The target is a bacterial histidine kinase.

Target sequence: MKMSKAAKFDEFLSSNNINCFSKEEIDNEMHSIVYRAHMEVSSQNLPTMIVLDDSIYTMIQVRVAAGVVNAGNREGVLMHINELNKKYKVFKYYEGDNGDICLDSCITTTDEGFEAPVIHTVIDVILKHLVEEYPVLMRKVWGN

Starting minibinder sequence: SMLEHIKDKYLKFADGLEYGPPAEVLRYLEAALEEIEREAEEAGEPFSEEEKEVLAKLEEIREILKKKAEEERKKKAANN

Structures and outcomes alike are computed rather than measured, with each effect reflecting how the predicted interface scores.

The first step is Ala14Lys, in the binder's first helix. The starting design has no reliably predicted placement on the target, so no contacts can be assigned to Ala14. The variant is expected to be a stronger binder. Lys14 forms a hydrogen bond to the backbone of target Ser43, and its long side chain probably supplies a tether that alanine cannot. This design becomes the template, the running best on which further replacements are made.

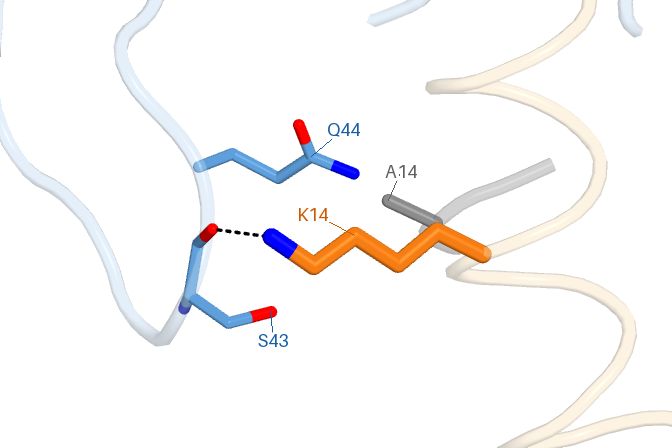
Ala14Lys beside target Ser43 and Gln44, with the old side chain in gray, the new one in orange and the target's residues in blue. These views use one predicted model apiece and draw its polar contacts as dashes; a bond that most other predictions lack is treated as absent in the text.

Pro21Ile changes a loop residue of the binder that only grazes target Trp142. Predicted affinity is essentially unchanged. Ile21 brushes target Trp142 and Gly143 without settling against either, which suggests that the added hydrophobic bulk finds little to cover there. The template keeps Pro21.

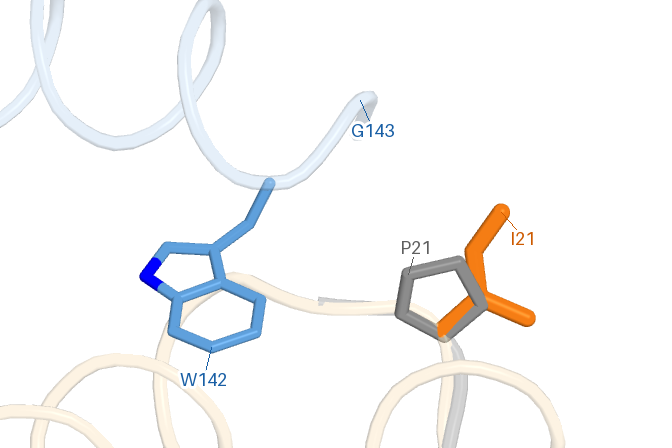
Pro21Ile with target Trp142 and Gly143.

In the binder's second helix, Val25Met replaces a side chain that rests against target Trp142. The result is far inferior by the score, and the binder can no longer be placed with confidence. There are thus no new contacts to interpret, but a plausible reading is that compact valine fits against the indole ring in a way that longer, more flexible methionine does not. Val25 stays.

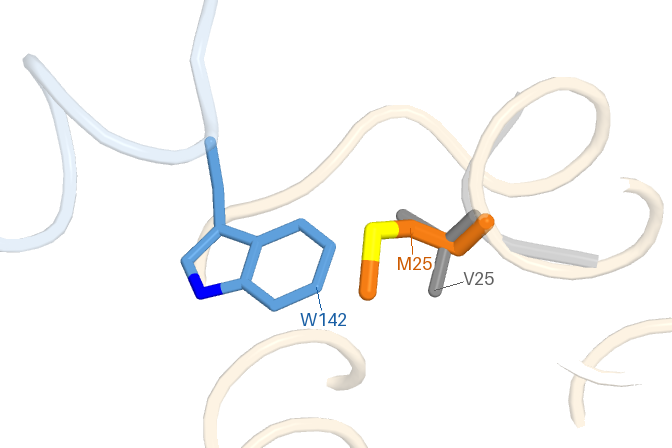
Val25Met laid onto the template's pose, beside target Trp142.

Gly16Ile puts a branched side chain on the first helix, where glycine makes only glancing contact with target Trp142. Predicted affinity is much lower, and no dependable arrangement of the complex emerges. Glycine may leave room for the helix to approach the target closely, room that isoleucine would fill. The replacement is dropped.

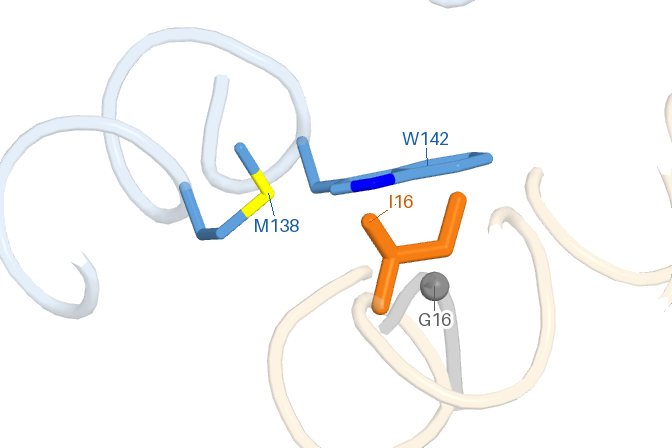
Gly16Ile laid onto the template's pose, with target Met138 and Trp142.

The next step, Leu11Asp, alters a first-helix residue that lies against target Gln44 and hydrogen-bonds to it through the binder's backbone. This variant is expected to be a much stronger binder. Asp11 makes the same kinds of contact with Gln44, so the contacts alone do not explain the gain. A small polar residue may simply suit the surroundings of a glutamine amide better than a greasy leucine does. Asp11 joins Lys14 in the template.

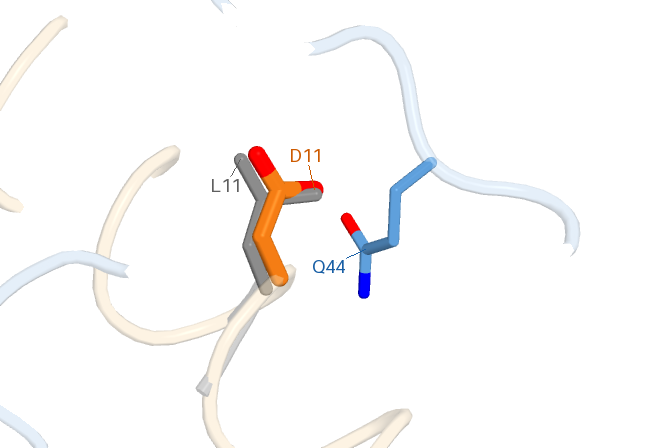
Leu11Asp next to target Gln44.

Asp15Asn exchanges a carboxylate for an amide of nearly the same shape. In the first helix, Asp15 hydrogen-bonds to target Gln44 and Tyr134 and sits against Tyr134 and Met138. By the score, the variant is far inferior. Asn15 retains the bond to Tyr134 and the contact with Met138, but bonds to Trp142 in place of Gln44.

The changes spread along the helix. Binder Asp11 loses its backbone bond to Gln44, while binder Asp8 and Lys12 come away from target Ala66 and Val68, respectively. A new salt bridge from Asp11 to target Arg63 does not compensate, nor do new contacts from binder Tyr19 to target Tyr134 and Asn144. The charged carboxylate, which accepts hydrogen bonds on both oxygens, seems better able to engage Gln44 and Tyr134 together. Asp15 is retained.

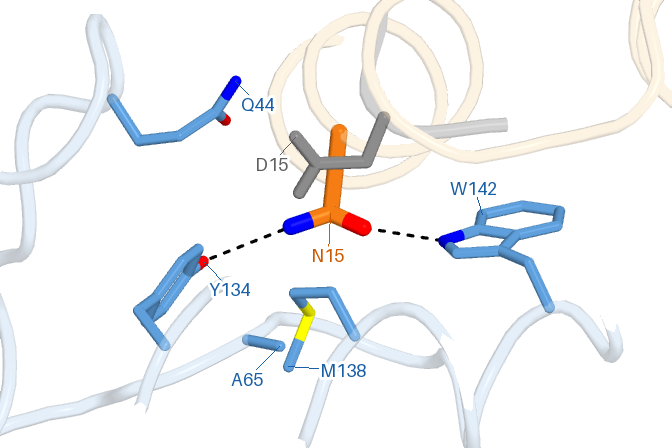
Asp15Asn among target Gln44, Ala65, Tyr134, Met138 and Trp142.

Glu24Asp shortens an acidic side chain in the second helix that has no persistent contact with the target. The score is about level with the template's. Asp24 also finds no steady partner, as might be expected when the charge is preserved and the reach reduced. The template is unchanged.

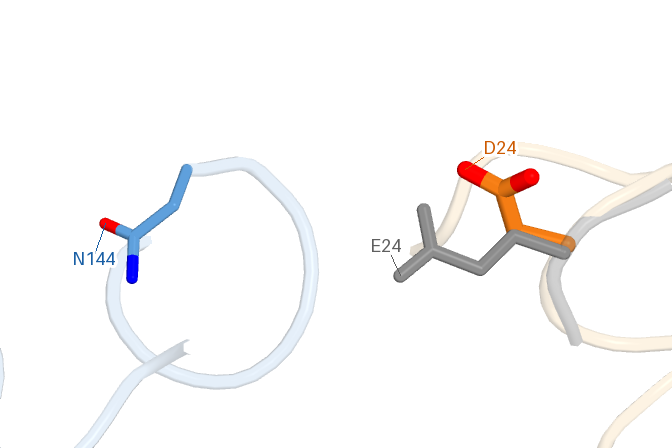
Glu24Asp with target Asn144.

Glu24Lys reverses the charge at the same position, where glutamate has no lasting target partner. Predicted affinity is higher. Lys24 comes just within reach of target Trp142 and Gly143, contacts too light to account clearly for the improvement. Its greater length may help, or a positive charge may be more welcome than a negative one near the end of the modelled target chain. Lys24 is carried forward with Asp11 and Lys14.

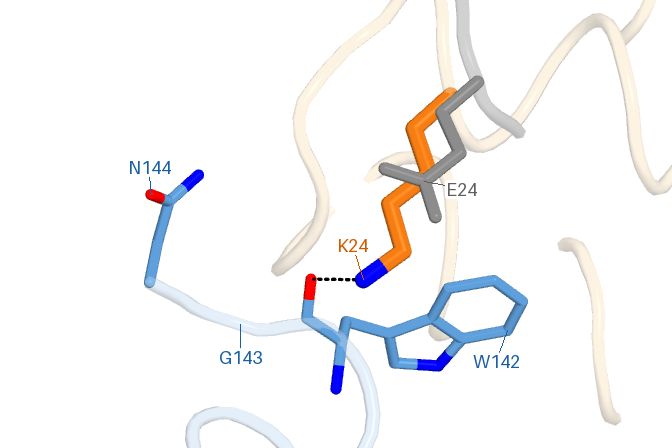
Glu24Lys with target Trp142, Gly143 and Asn144.

Asp11Ser returns to the first helix, where Asp11 leans on target Gln44 and bonds to it through the main chain. The variant is expected to bind about as well as the template. Ser11 preserves the backbone bond and trades the packing for a side-chain hydrogen bond to Gln44. Negative charge therefore looks unnecessary here, and the earlier gain more likely comes from exchanging leucine for something small and polar. The template keeps Asp11.

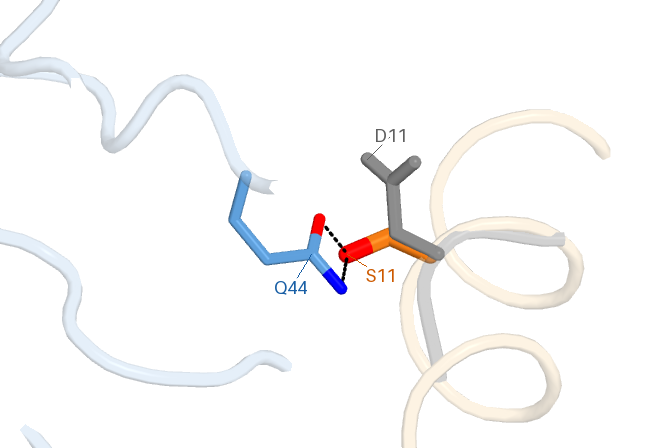
Asp11Ser next to target Gln44.

Asp15Ile places a hydrocarbon side chain where aspartate bonds to target Gln44 and Tyr134 and contacts Met138. Predicted affinity is far lower. Ile15 fits against all three residues, but its side chain cannot form hydrogen bonds. Binder Asp11 also loses its hold on Gln44, and binder Lys14 its bond to target Ser43, although binder Tyr28 now meets target Trp142. Nonpolar contact apparently cannot stand in for the polar network around Gln44, and the replacement is not kept.

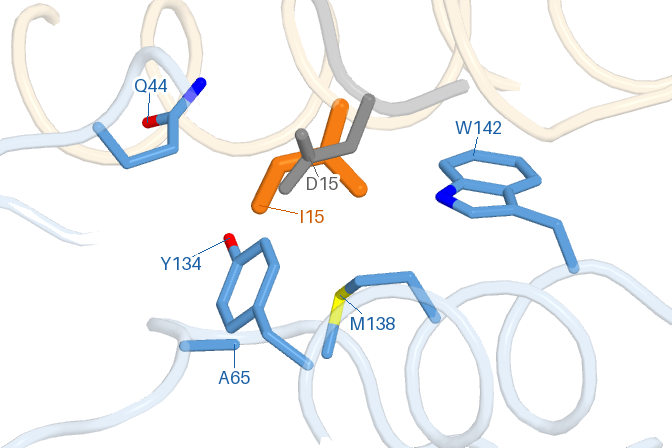
Asp15Ile among target Gln44, Ala65, Tyr134, Met138 and Trp142.

Earlier in the first helix, Asp8Tyr replaces a residue that forms a salt bridge with target Arg63 and rests on Ala66. A much weaker binder is expected. Tyr8 spreads across target Arg63, Ala66, Gly67 and Asp100, hydrogen-bonding to Asp100 and to the backbone of Gly67. Binder Asp11 takes over the salt bridge to Arg63 but stops packing against Gln44, binder Lys14 shifts from Ser43 to Gln44, and binder Lys12 leaves target Val68. The ring touches more of the target than aspartate does, yet losing the original charge pair and unsettling its neighbours probably costs more than that returns. Asp8 remains.

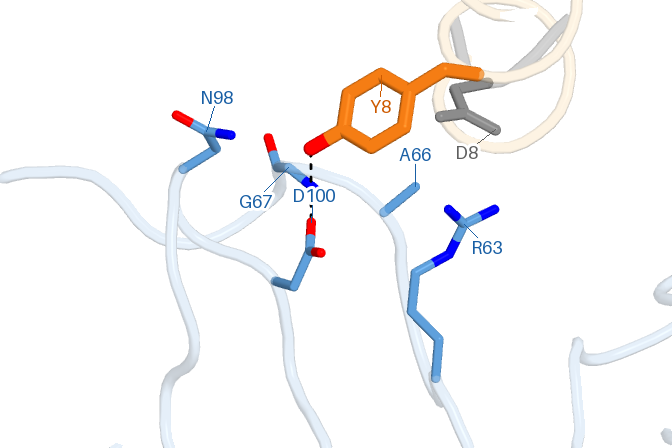
Asp8Tyr with target Arg63, Ala66, Gly67, Asn98 and Asp100.

Pro21Val revisits the binder's loop, where proline now skims target Trp142 and Asn144. The variant is inferior by the score. Val21 has only a faint contact with Trp142, and so small a difference does not explain the result. Loss of proline's rigidity is not a sufficient reason either, since isoleucine is tolerated here, albeit on an earlier template. Pro21 stays in place.

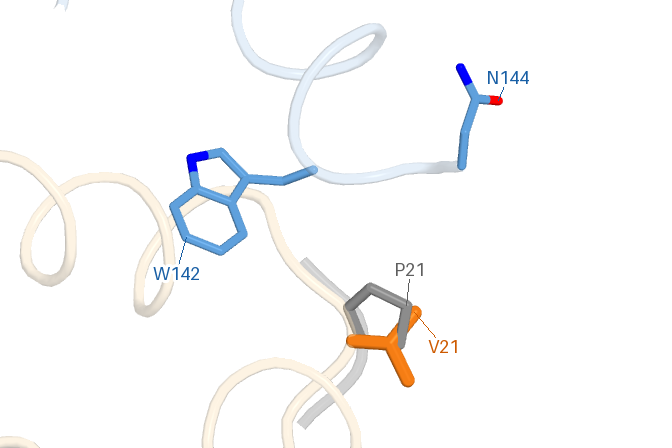
Pro21Val with target Trp142 and Asn144.

Asp15Tyr introduces an aromatic ring at the binder position that links target Gln44 and Tyr134 and lies against Met138. Predicted affinity is much lower, and the complex has no trustworthy geometry from which to read contacts. Tyrosine is probably too large for the site, and its hydroxyl is a poor substitute for a carboxylate. Together with the asparagine and isoleucine results, this points to a preference for a short, charged acceptor, and the template retains Asp15.

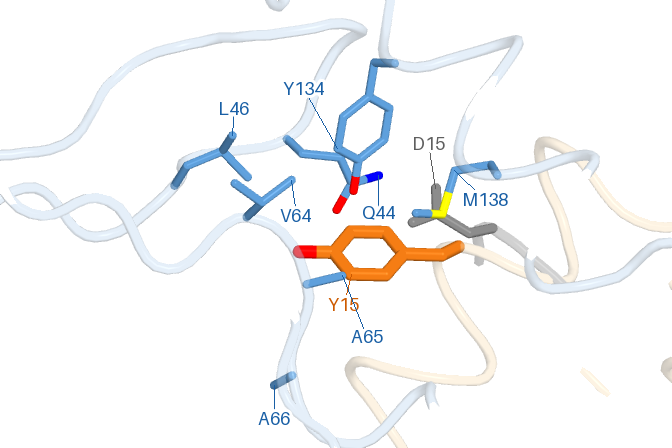
Asp15Tyr laid onto the template's pose, with target residues including Gln44, Leu46, Tyr134 and Met138.

Tyr28Ser removes a ring from the second helix that is only in marginal contact with target Asn70 and Trp142. The score hardly moves. Ser28 makes no consistent contact with the target, so the tyrosine appears to contribute little from the rim of the interface. The template continues with Tyr28.

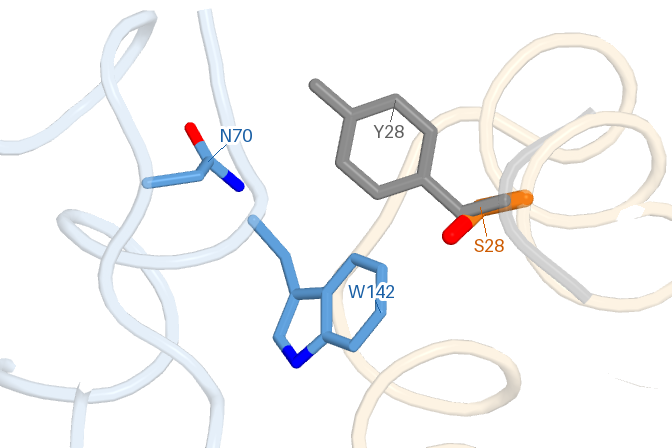
Tyr28Ser with target Asn70 and Trp142.

Ile64Glu adds a charge to the binder's third helix, at a residue with no sustained target contact. Predicted affinity stays about the same. Glu64 likewise does not engage the target, presumably because it lies too far from the interface. The result says little about the stability of the binder's own fold, and Ile64 is kept.

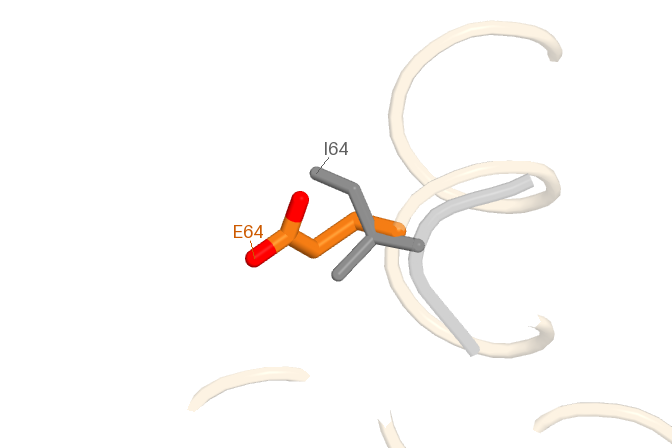
Ile64Glu, with no target residue near enough to be drawn.

Phe13Val shrinks a first-helix side chain that presses against target Trp142. The variant is expected to be a far weaker binder. Val13 has no stable contact with the target. Binder Asp8 loses both its salt bridge to Arg63 and its contact with Ala66, and binder Asp11 no longer lies against Gln44. New packing of binder Asp15 against Gln44, and of binder Tyr19 against target Tyr134 and Arg139, does not make up the difference. The phenyl ring likely both covers Trp142 and helps set the helix so that Asp8 can reach its partners. Phe13 is retained.

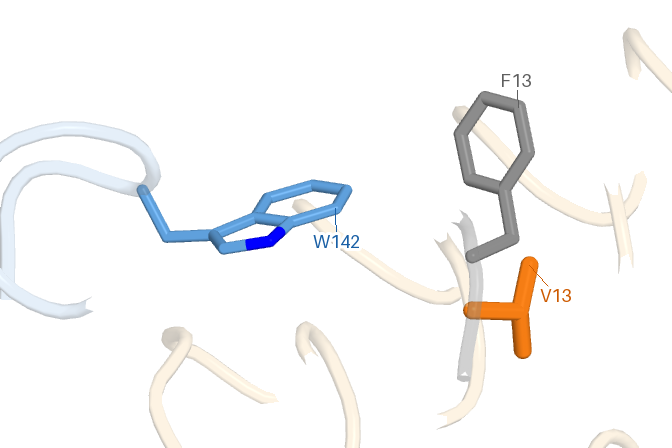
Phe13Val beside target Trp142.

The best design in the series is Leu11Asp + Ala14Lys + Glu24Lys. It is far superior to the starting design by the score, and its interface is predicted with confidence.

Final sequence: SMLEHIKDKYDKFKDGLEYGPPAKVLRYLEAALEEIEREAEEAGEPFSEEEKEVLAKLEEIREILKKKAEEERKKKAANN

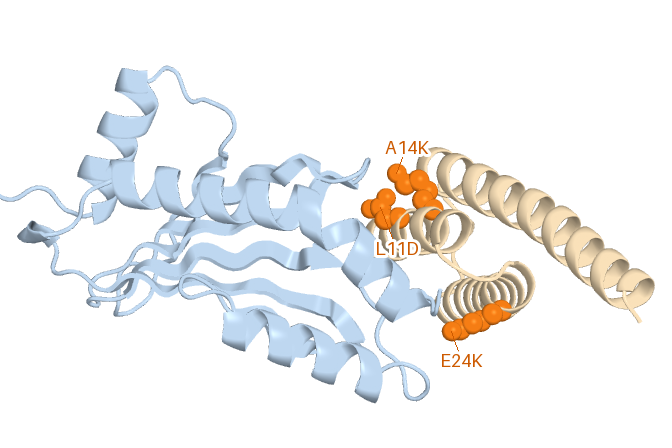
The whole final complex, with the target in pale blue, the binder in pale orange and the side chains that differ from the start as orange spheres.

Against this target, the predictions favor a binder whose first helix joins a polar patch to a hydrophobic one. On the polar side, binder position 15 calls for aspartate, bonded to target Gln44 and Tyr134, and position 8 does much better with an aspartate paired to target Arg63 than with tyrosine. Position 11 suits a small polar residue, either aspartate or serine, beside Gln44. Lysines at binder positions 12 and 14 reach the target backbone at Gly67 and Ser43, respectively.

The hydrophobic side centres on target Trp142, which is surrounded by binder Phe13, Val25, Tyr19 and Lys12, with Tyr19 also covering target Pro135 and Met138. The predictions prefer the aromatic ring at position 13, compact valine at 25 and glycine at 16. The case for Lys12 and Tyr19 rests on modelled contacts alone, since neither is varied. At the binder's periphery, lysine is favored over an acid at position 24, proline is not bettered at 21, and positions 28 and 64 tolerate the replacements tried.

The changes to avoid, because they lower predicted affinity sharply, are removing the carboxylate at binder position 8 or 15, returning to leucine at 11, shrinking the ring at 13 and adding bulk at 16 or 25. Extra contacts are not in themselves a sign of progress, since several variants gain new ones while disturbing those around target Gln44 and Arg63, and are expected to bind much more weakly.